Scientist: The target is the bacterial phosphocarrier protein HPr: MKEVKVKVVNPTGLHARPASLLVKEAAKYKSSITLTKNGKDYNAKSIMSVMAMGAAMGEELVLKVNGEDEDVAVTTIKNLIESFKD

The starting nanobody, numbered sequentially along its chain, is: EVQLLESGGGEVQPGGSLRLSCAASGFLIEDAFMSWYRQAPGKQREWVSIILGDDITEYAESVKGRFTISRDNAKNTLYLQMSSLRAEDTAVYYCARDDEERISPEGPSAQYWGQGTLVTVKP

Computed backbone of the complex, before any changes:
Amino acid sequence: MKEVKVKVVNPTGLHARPASLLVKEAAKYKSSITLTKNGKDYNAKSIMSVMAMGAAMGEELVLKVNGEDEDVAVTTIKNLIESFKD
Amino acid sequence: EVQLLESGGGEVQPGGSLRLSCAASGFLIEDAFMSWYRQAPGKQREWVSIILGDDITEYAESVKGRFTISRDNAKNTLYLQMSSLRAEDTAVYYCARDDEERISPEGPSAQYWGQGTLVTVKP
Repeated sequence: MKEVKVKVVNPTGLHARPASLLVKEAAKYKSSITLTKNGKDYNAKSIMSVMAMGAAMGEELVLKVNGEDEDVAVTTIKNLIESFKD
Repeated sequence: EVQLLESGGGEVQPGGSLRLSCAASGFLIEDAFMSWYRQAPGKQREWVSIILGDDITEYAESVKGRFTISRDNAKNTLYLQMSSLRAEDTAVYYCARDDEERISPEGPSAQYWGQGTLVTVKP
């Protein structure tokens, strides 16, 4: 299992379009991918979960990845979240 | 004005299939979060499935593997392909445009609703 911190950097946060892009990318991996906000876990492969998390600009999340492709998945998902622009 | 018109409901035997359609006007479905909901007799309306963005889909656990949501952006039409139907699938099915600001892990909340189409799965 890999666990890293990720910061939301875009003004609108992980809402609507960024959430859709995150879910689409996360679905490519076999590993489980979880984002933790304020001690609550959210499934990064579920649009309902990511939208419900509603992470705002400046929030720090814990990205947890567990599976056979976890090394690639953790790097790609962290970079994606930190690359969003509005 | 936003309008949603469902069609394709009817009576089927258990194990049967139906395809529901929802013609949308007043907005582009490709730009929206679109869902199907259903309301069984005496029950609260429940979320069934959602489609958004680059055809990202999600399903309620009770229908996963049996129902498929899709859309035709050129026709501005949303679909629900239902298979392996069961008596508990009997309900009025509603096409909806969801409120992108009001989504929870238990489901979205609709902003606009169609009038519904009745699906009856005979006992």

Colleague: Every structure and effect on binding here is computed rather than measured.

Scientist: What happens in the first round, with I56E and E58K in the binder's CDR2 loop and E100T and S104I in CDR3?

Colleague: They are predicted to weaken binding greatly. In the starting design, binder I56 rests against target K24, while binder E58 hydrogen-bonds to target S46 and the backbone of I47 and M48. Lysine cannot accept hydrogen bonds as a carboxylate does, which may matter, but the variant has no reliable pose and no substitution can be singled out.

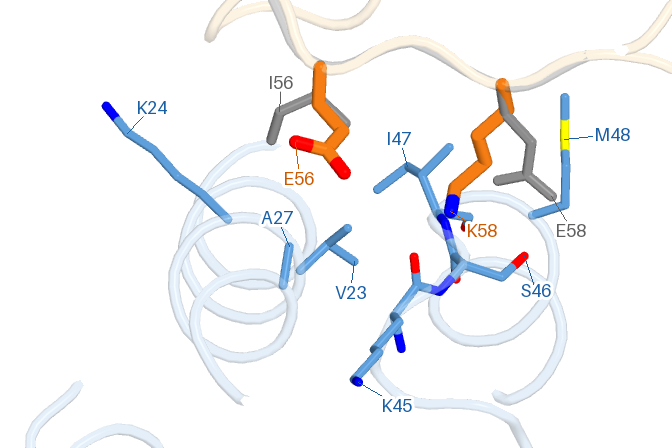
E58K and I56E overlaid on the earlier pose near target K24, S46, I47 and M48, with old side chains gray, new ones orange and target residues blue. Dashes in these pictures mark polar contacts in a single prediction; the text counts only contacts that most of the models share.

Scientist: From the starting design again, what about I50W, I56L and S104M?

Colleague: Predicted binding is much weaker. Binder I50, in CDR2, originally lies against target M48, and tryptophan may be too bulky there. That is only an inference, since the substitutions come together and the variant cannot be placed with confidence.

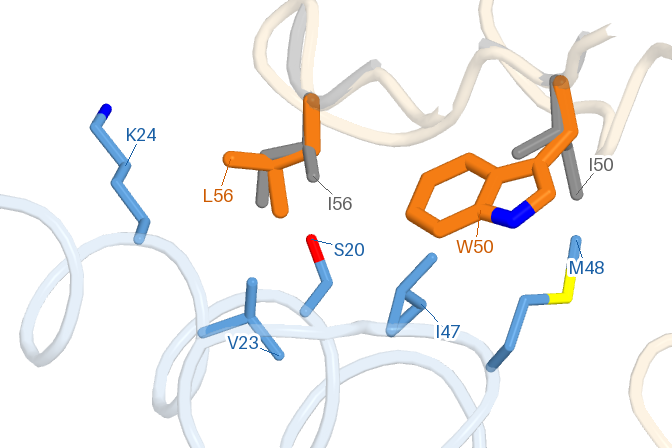
I56L and I50W overlaid on the earlier pose near target V23, K24, I47 and M48.

Scientist: And F33W in CDR1, with I56V and E58D?

Colleague: This set is predicted to strengthen binding and becomes the running best. Binder W33 keeps the phenylalanine's contacts with target A16 and M51, and its larger ring also reaches I47. Binder V56 still meets target K24, and the shorter D58 preserves the glutamate's hydrogen bonds. The added hydrophobic contact could explain the gain, though the credit belongs to the group.

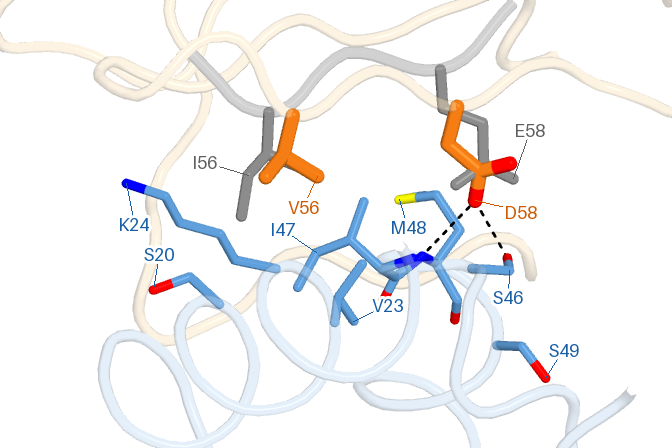
E58D and I56V beside target V23, K24, S46, I47 and M48.

Scientist: What does L52T in CDR2 do on top of that?

Colleague: It strengthens predicted binding and is carried forward. The leucine offers only a nonpolar contact with target I47. Threonine keeps that contact and adds a hydrogen bond to target S20. Binder W33 and D54 now reach S20 too, the latter with a hydrogen bond, so a smaller, polar residue seems to let its neighbours settle against this helix.

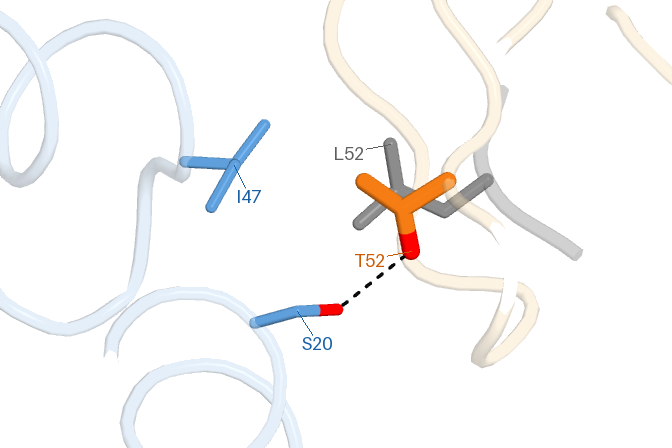
L52T with target S20 and I47.

Scientist: How about D54E, in the same loop?

Colleague: Binding is predicted to strengthen, making this the running best. Like the aspartate, binder E54 hydrogen-bonds to target S20 and, through its own backbone, to target K24. It also forms a salt bridge with target R17, probably because the extra methylene brings its negative charge within reach.

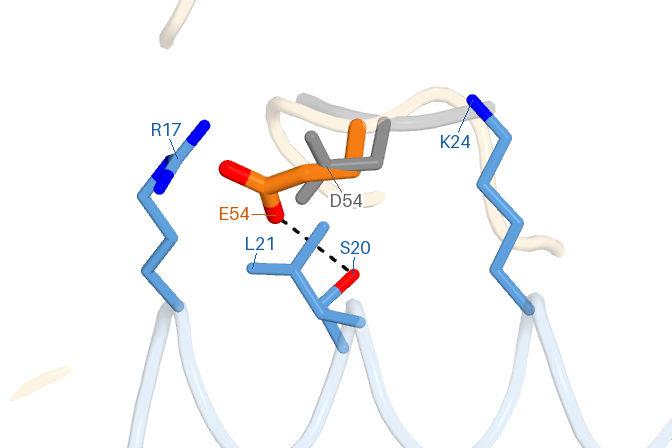
D54E among target R17, S20, L21 and K24.

Scientist: What comes of D58P?

Colleague: A large loss in predicted binding. Binder D58 hydrogen-bonds to target S46 and the backbone of M48, whereas proline makes neither bond and touches only target I47. Binder I50 and T52 also lose hydrophobic contacts. A carboxylate suits the exposed backbone NH groups at the start of a helix, so D58 probably anchors this part of the interface.

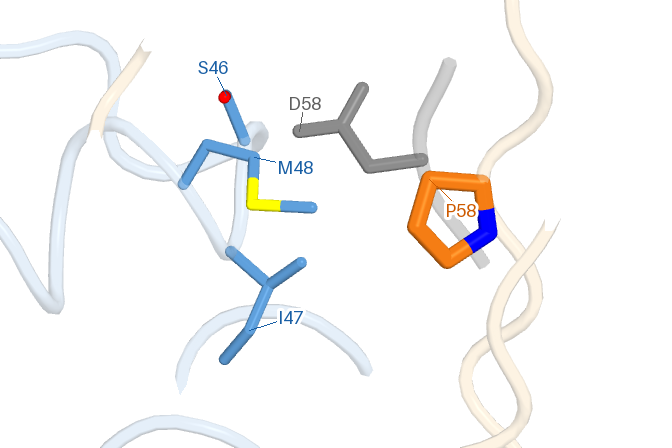
D58P beside target S46, I47 and M48.

Scientist: And D99N, in CDR3?

Colleague: Predicted binding is essentially unchanged, so the running best stays. Neither aspartate nor asparagine makes lasting contact with the target here, which may be why removing the charge matters so little.

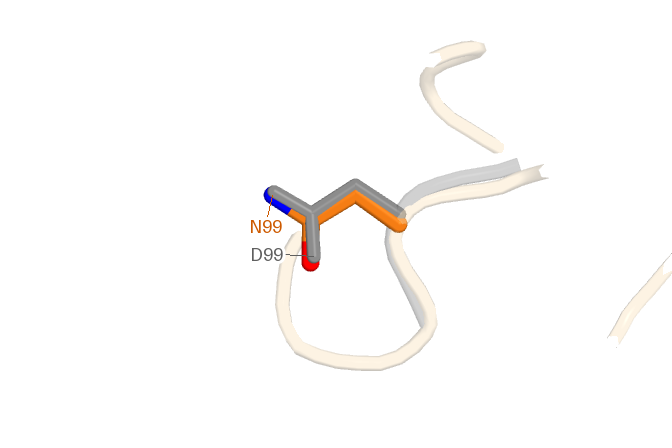
D99N, with no target residue close enough to draw.

Scientist: What about P108Y, further along CDR3?

Colleague: It leaves modelled binding about the same and is not kept. Binder P108 touches target M48, while the tyrosine finds no stable partner. That proline contact appears dispensable.

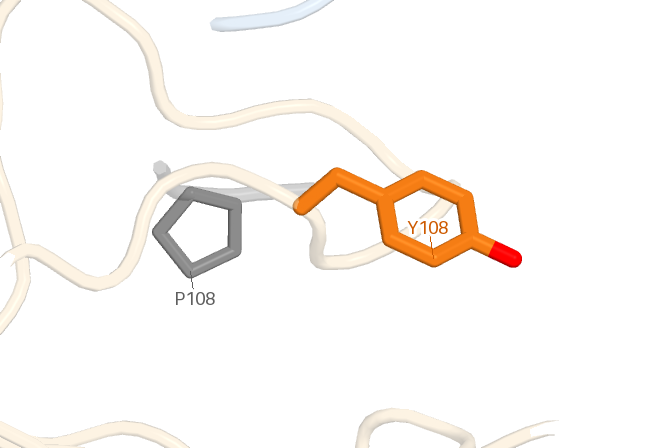
P108Y, with the old binder overlaid on the new pose and no target residue near enough to show.

Scientist: Suppose a round combines W33F, D99N, E101R and I103V?

Colleague: The combination is predicted to weaken binding and is dropped. Binder F33 meets the same target residues as the tryptophan, and V103 in CDR3 adds target M48 to the isoleucine's contact with M51. Binder N99 and R101 only graze target M51. These contacts don't explain the loss, although a smaller ring or the more positive charge might contribute.

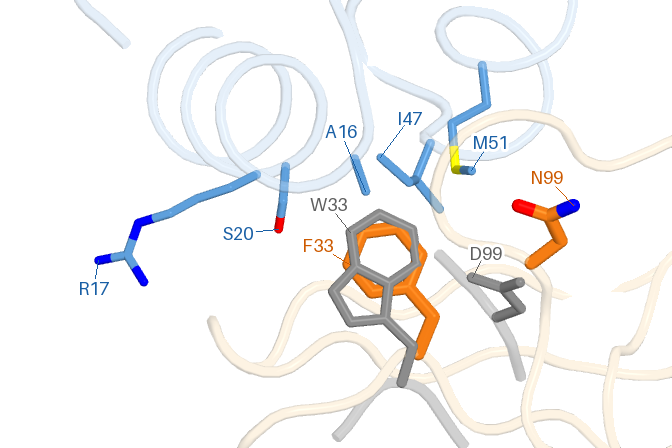
W33F and D99N with target A16, S20, I47 and M51.

Scientist: How do V56Y, D58T and E101R fare?

Colleague: They sharply weaken predicted binding. Binder Y56 keeps the valine's contacts with target V23, K24 and I47 and adds a hydrogen bond to the backbone of K45. But binder T58 loses the aspartate's hydrogen bonds, R101 has no lasting contact, and W33 parts from target M51. Given the proline result, losing the carboxylate at 58 is a likely contributor.

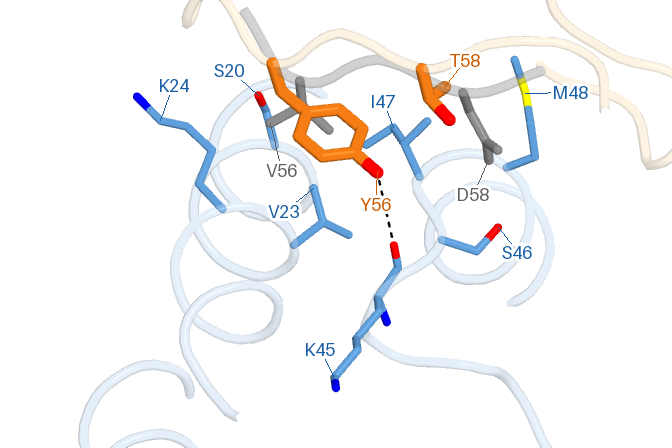
V56Y and D58T near target V23, K24, K45, S46, I47 and M48.

Scientist: What about D58I with I103M and P108Y?

Colleague: Binding is expected to be far weaker, and no dependable pose emerges. Isoleucine cannot supply the side-chain hydrogen bonds that binder D58 makes to target S46 and M48. P108Y alone is neutral, which points toward position 58, but replacing binder I103, which lies against target M51, could also matter.

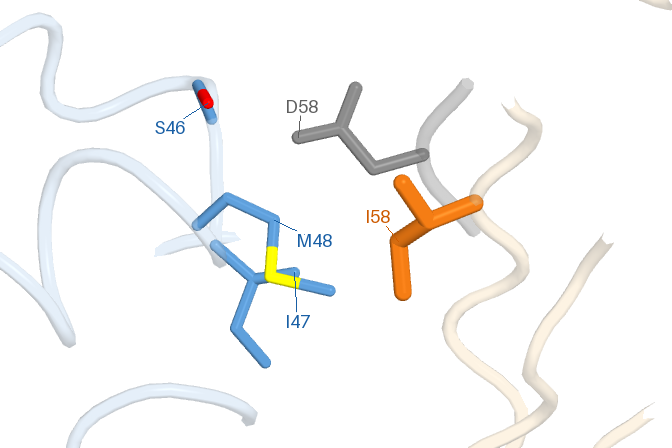
D58I with target S46, I47 and M48.

Scientist: And L28T in CDR1, together with D99N, I103V and P108G?

Colleague: These are predicted to strengthen binding, and all enter the running best. Binder V103 touches target M48 as well as M51, and binder E100 gains a backbone-to-backbone hydrogen bond with target A16. Binder positions 28 and 99 have no lasting contact before or after, while G108 gives up target M48 and W33 gives up target S20. Glycine may let CDR3 settle differently, but no single substitution can claim the gain.

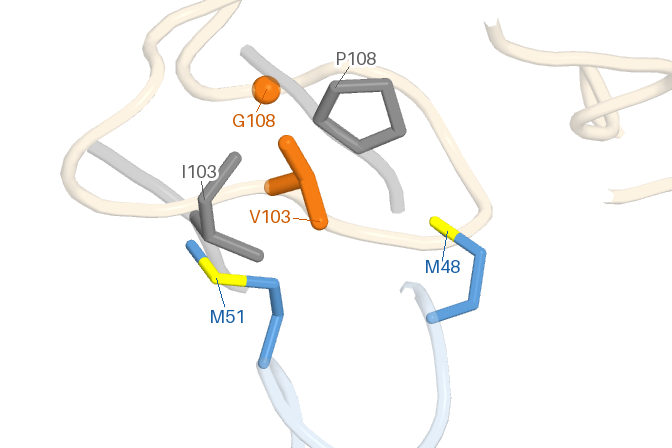
I103V and P108G with target M48 and M51.

Scientist: From there, what do W33H, E54Y and V103F do?

Colleague: They weaken computed binding greatly. Binder H33 only brushes target A16, losing the tryptophan's contacts with I47 and M51. Binder Y54 stays against target R17 and S20, but without the salt bridge or the S20 hydrogen bond. Binder F103 still meets both target methionines, though E100 loses its backbone bond. Both the reduced hydrophobic cover and the missing polar bonds plausibly count.

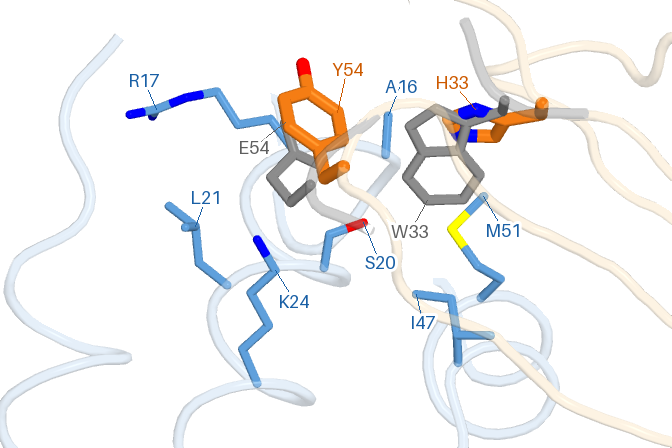
E54Y and W33H among target A16, R17, S20, I47 and M51.

Scientist: How about E54S, E100R, E101N and S104I?

Colleague: Predicted binding falls steeply. Binder S54 keeps the backbone bond to target K24 but loses R17 and S20, presumably being too short and uncharged. Binder R100 retains the bond to target A16, as a backbone interaction can, and positions 101 and 104 remain marginal. Binder V103 also loses target M51, so the change at 54 is a suspect without being isolated.

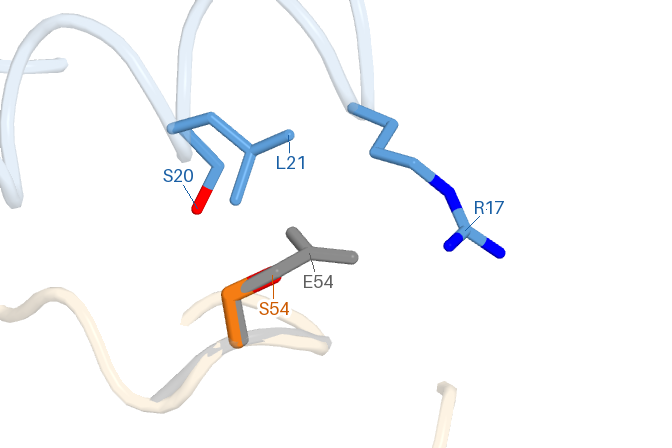
E54S near target R17, S20 and L21.

Scientist: What happens with I50M, E54R and S104F?

Colleague: This round is predicted to weaken binding severely, leaving no trustworthy pose. Arginine at binder position 54 would put a positive charge where glutamate pairs with target R17, so repulsion is plausible. The other substitutions alter side chains near target M48 and may share the blame.

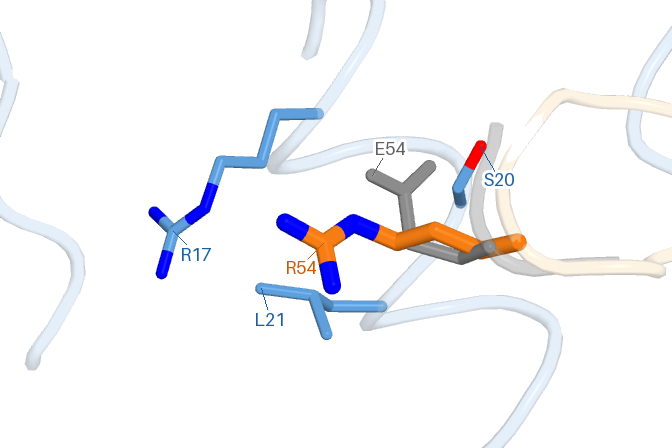
E54R with target R17, S20 and L21.

Scientist: And E100F, E101N and V103F, all in CDR3?

Colleague: Weaker binding is predicted, so the running best holds. Binder F100 loses the backbone bond to target A16, and N101 loses the glutamate's faint contacts. Binder F103 merely skims target M51, where valine meets both M48 and M51. Phenylalanine at 103 keeps those contacts in an earlier combination, so the loop as a whole may fit less well here.

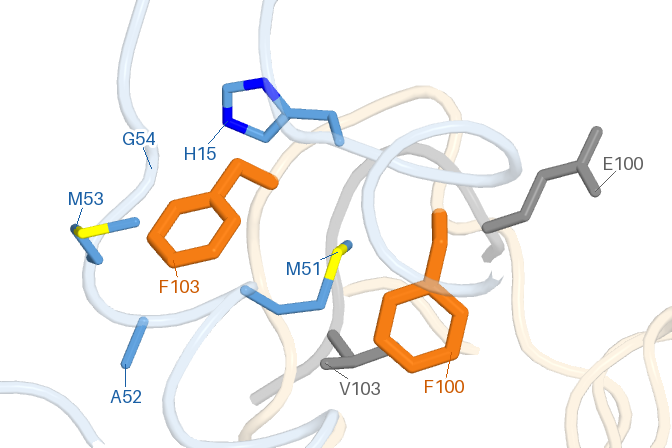
V103F and E100F near target H15, M51 and A52, with the old binder overlaid on the new pose.

Scientist: What does S104D do alone?

Colleague: It makes no appreciable difference to predicted binding, and serine stays. Binder S104 only grazes target M48, and the aspartate has no persistent contact, consistent with a position at the edge of the interface.

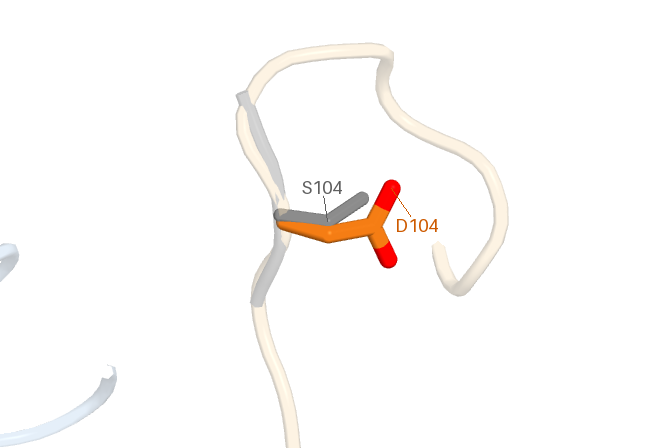
S104D, with no target residue within drawing distance.

Scientist: And T52Y, back in CDR2?

Colleague: That substitution is predicted to weaken binding greatly. Tyrosine still touches target I47 but loses the threonine's hydrogen bond to S20. Binder W33 also loses target A16 and M51, and binder E54 no longer rests against target R17. The large ring probably displaces its neighbours, and new contacts from binder P105 to target M48 and A52 do not compensate.

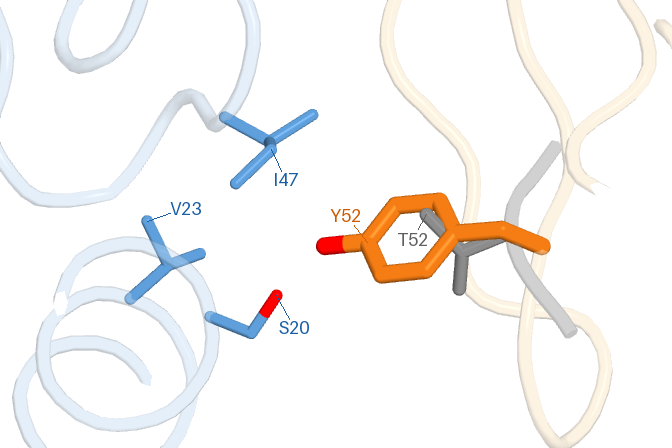
T52Y near target S20, V23 and I47, with the old binder overlaid on the new pose.

Scientist: Which design is the best overall?

Colleague: The one carrying L28T, F33W, L52T, D54E, I56V, E58D, D99N, I103V and P108G. It is predicted to bind far more strongly than the starting design, with a confidently modelled interface.

Its sequence is: EVQLLESGGGEVQPGGSLRLSCAASGFTIEDAWMSWYRQAPGKQREWVSIITGEDVTDYAESVKGRFTISRDNAKNTLYLQMSSLRAEDTAVYYCARDNEERVSPEGGSAQYWGQGTLVTVKP

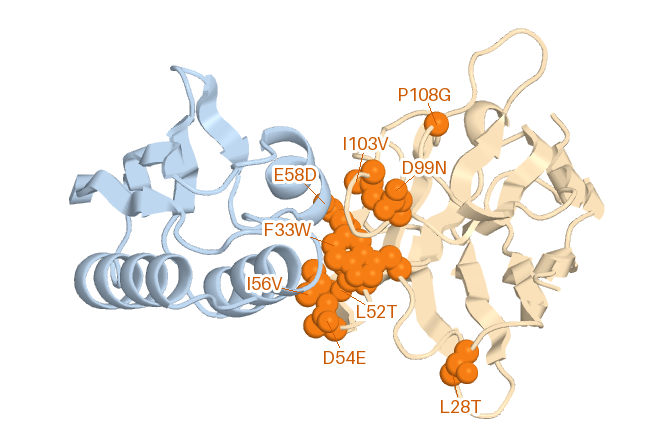
The whole final complex, with the target pale blue, the binder pale orange and side chains that differ from the start as orange spheres.

Scientist: So what does this target want from a binder?

Colleague: The predictions favor acidic anchors in CDR2 beside a hydrophobic patch. Binder position 58 suits a carboxylate that hydrogen-bonds to target S46 and the backbone of I47 and M48. At binder position 54, glutamate is preferred to aspartate, apparently because it reaches target R17 while holding S20. Between them, a small, polar threonine at 52 bonds to target S20 and does better than leucine or tyrosine.

For the patch, the favored design sets W33 against target A16, I47 and M51, and V56 against target V23, K24 and I47. Its framework W47, along with I50 and V103, surrounds target M48, and its E100 backbone bonds to target A16. Those side-chain preferences are less certain, since none is tested alone.

The predictions argue against removing either CDR2 anchor or putting a bulky ring at 52. More tentatively, they disfavor replacing I50, shrinking W33 or placing phenylalanines at both 100 and 103. The single substitutions tried at binder positions 99, 104 and 108 leave predicted binding about where it is.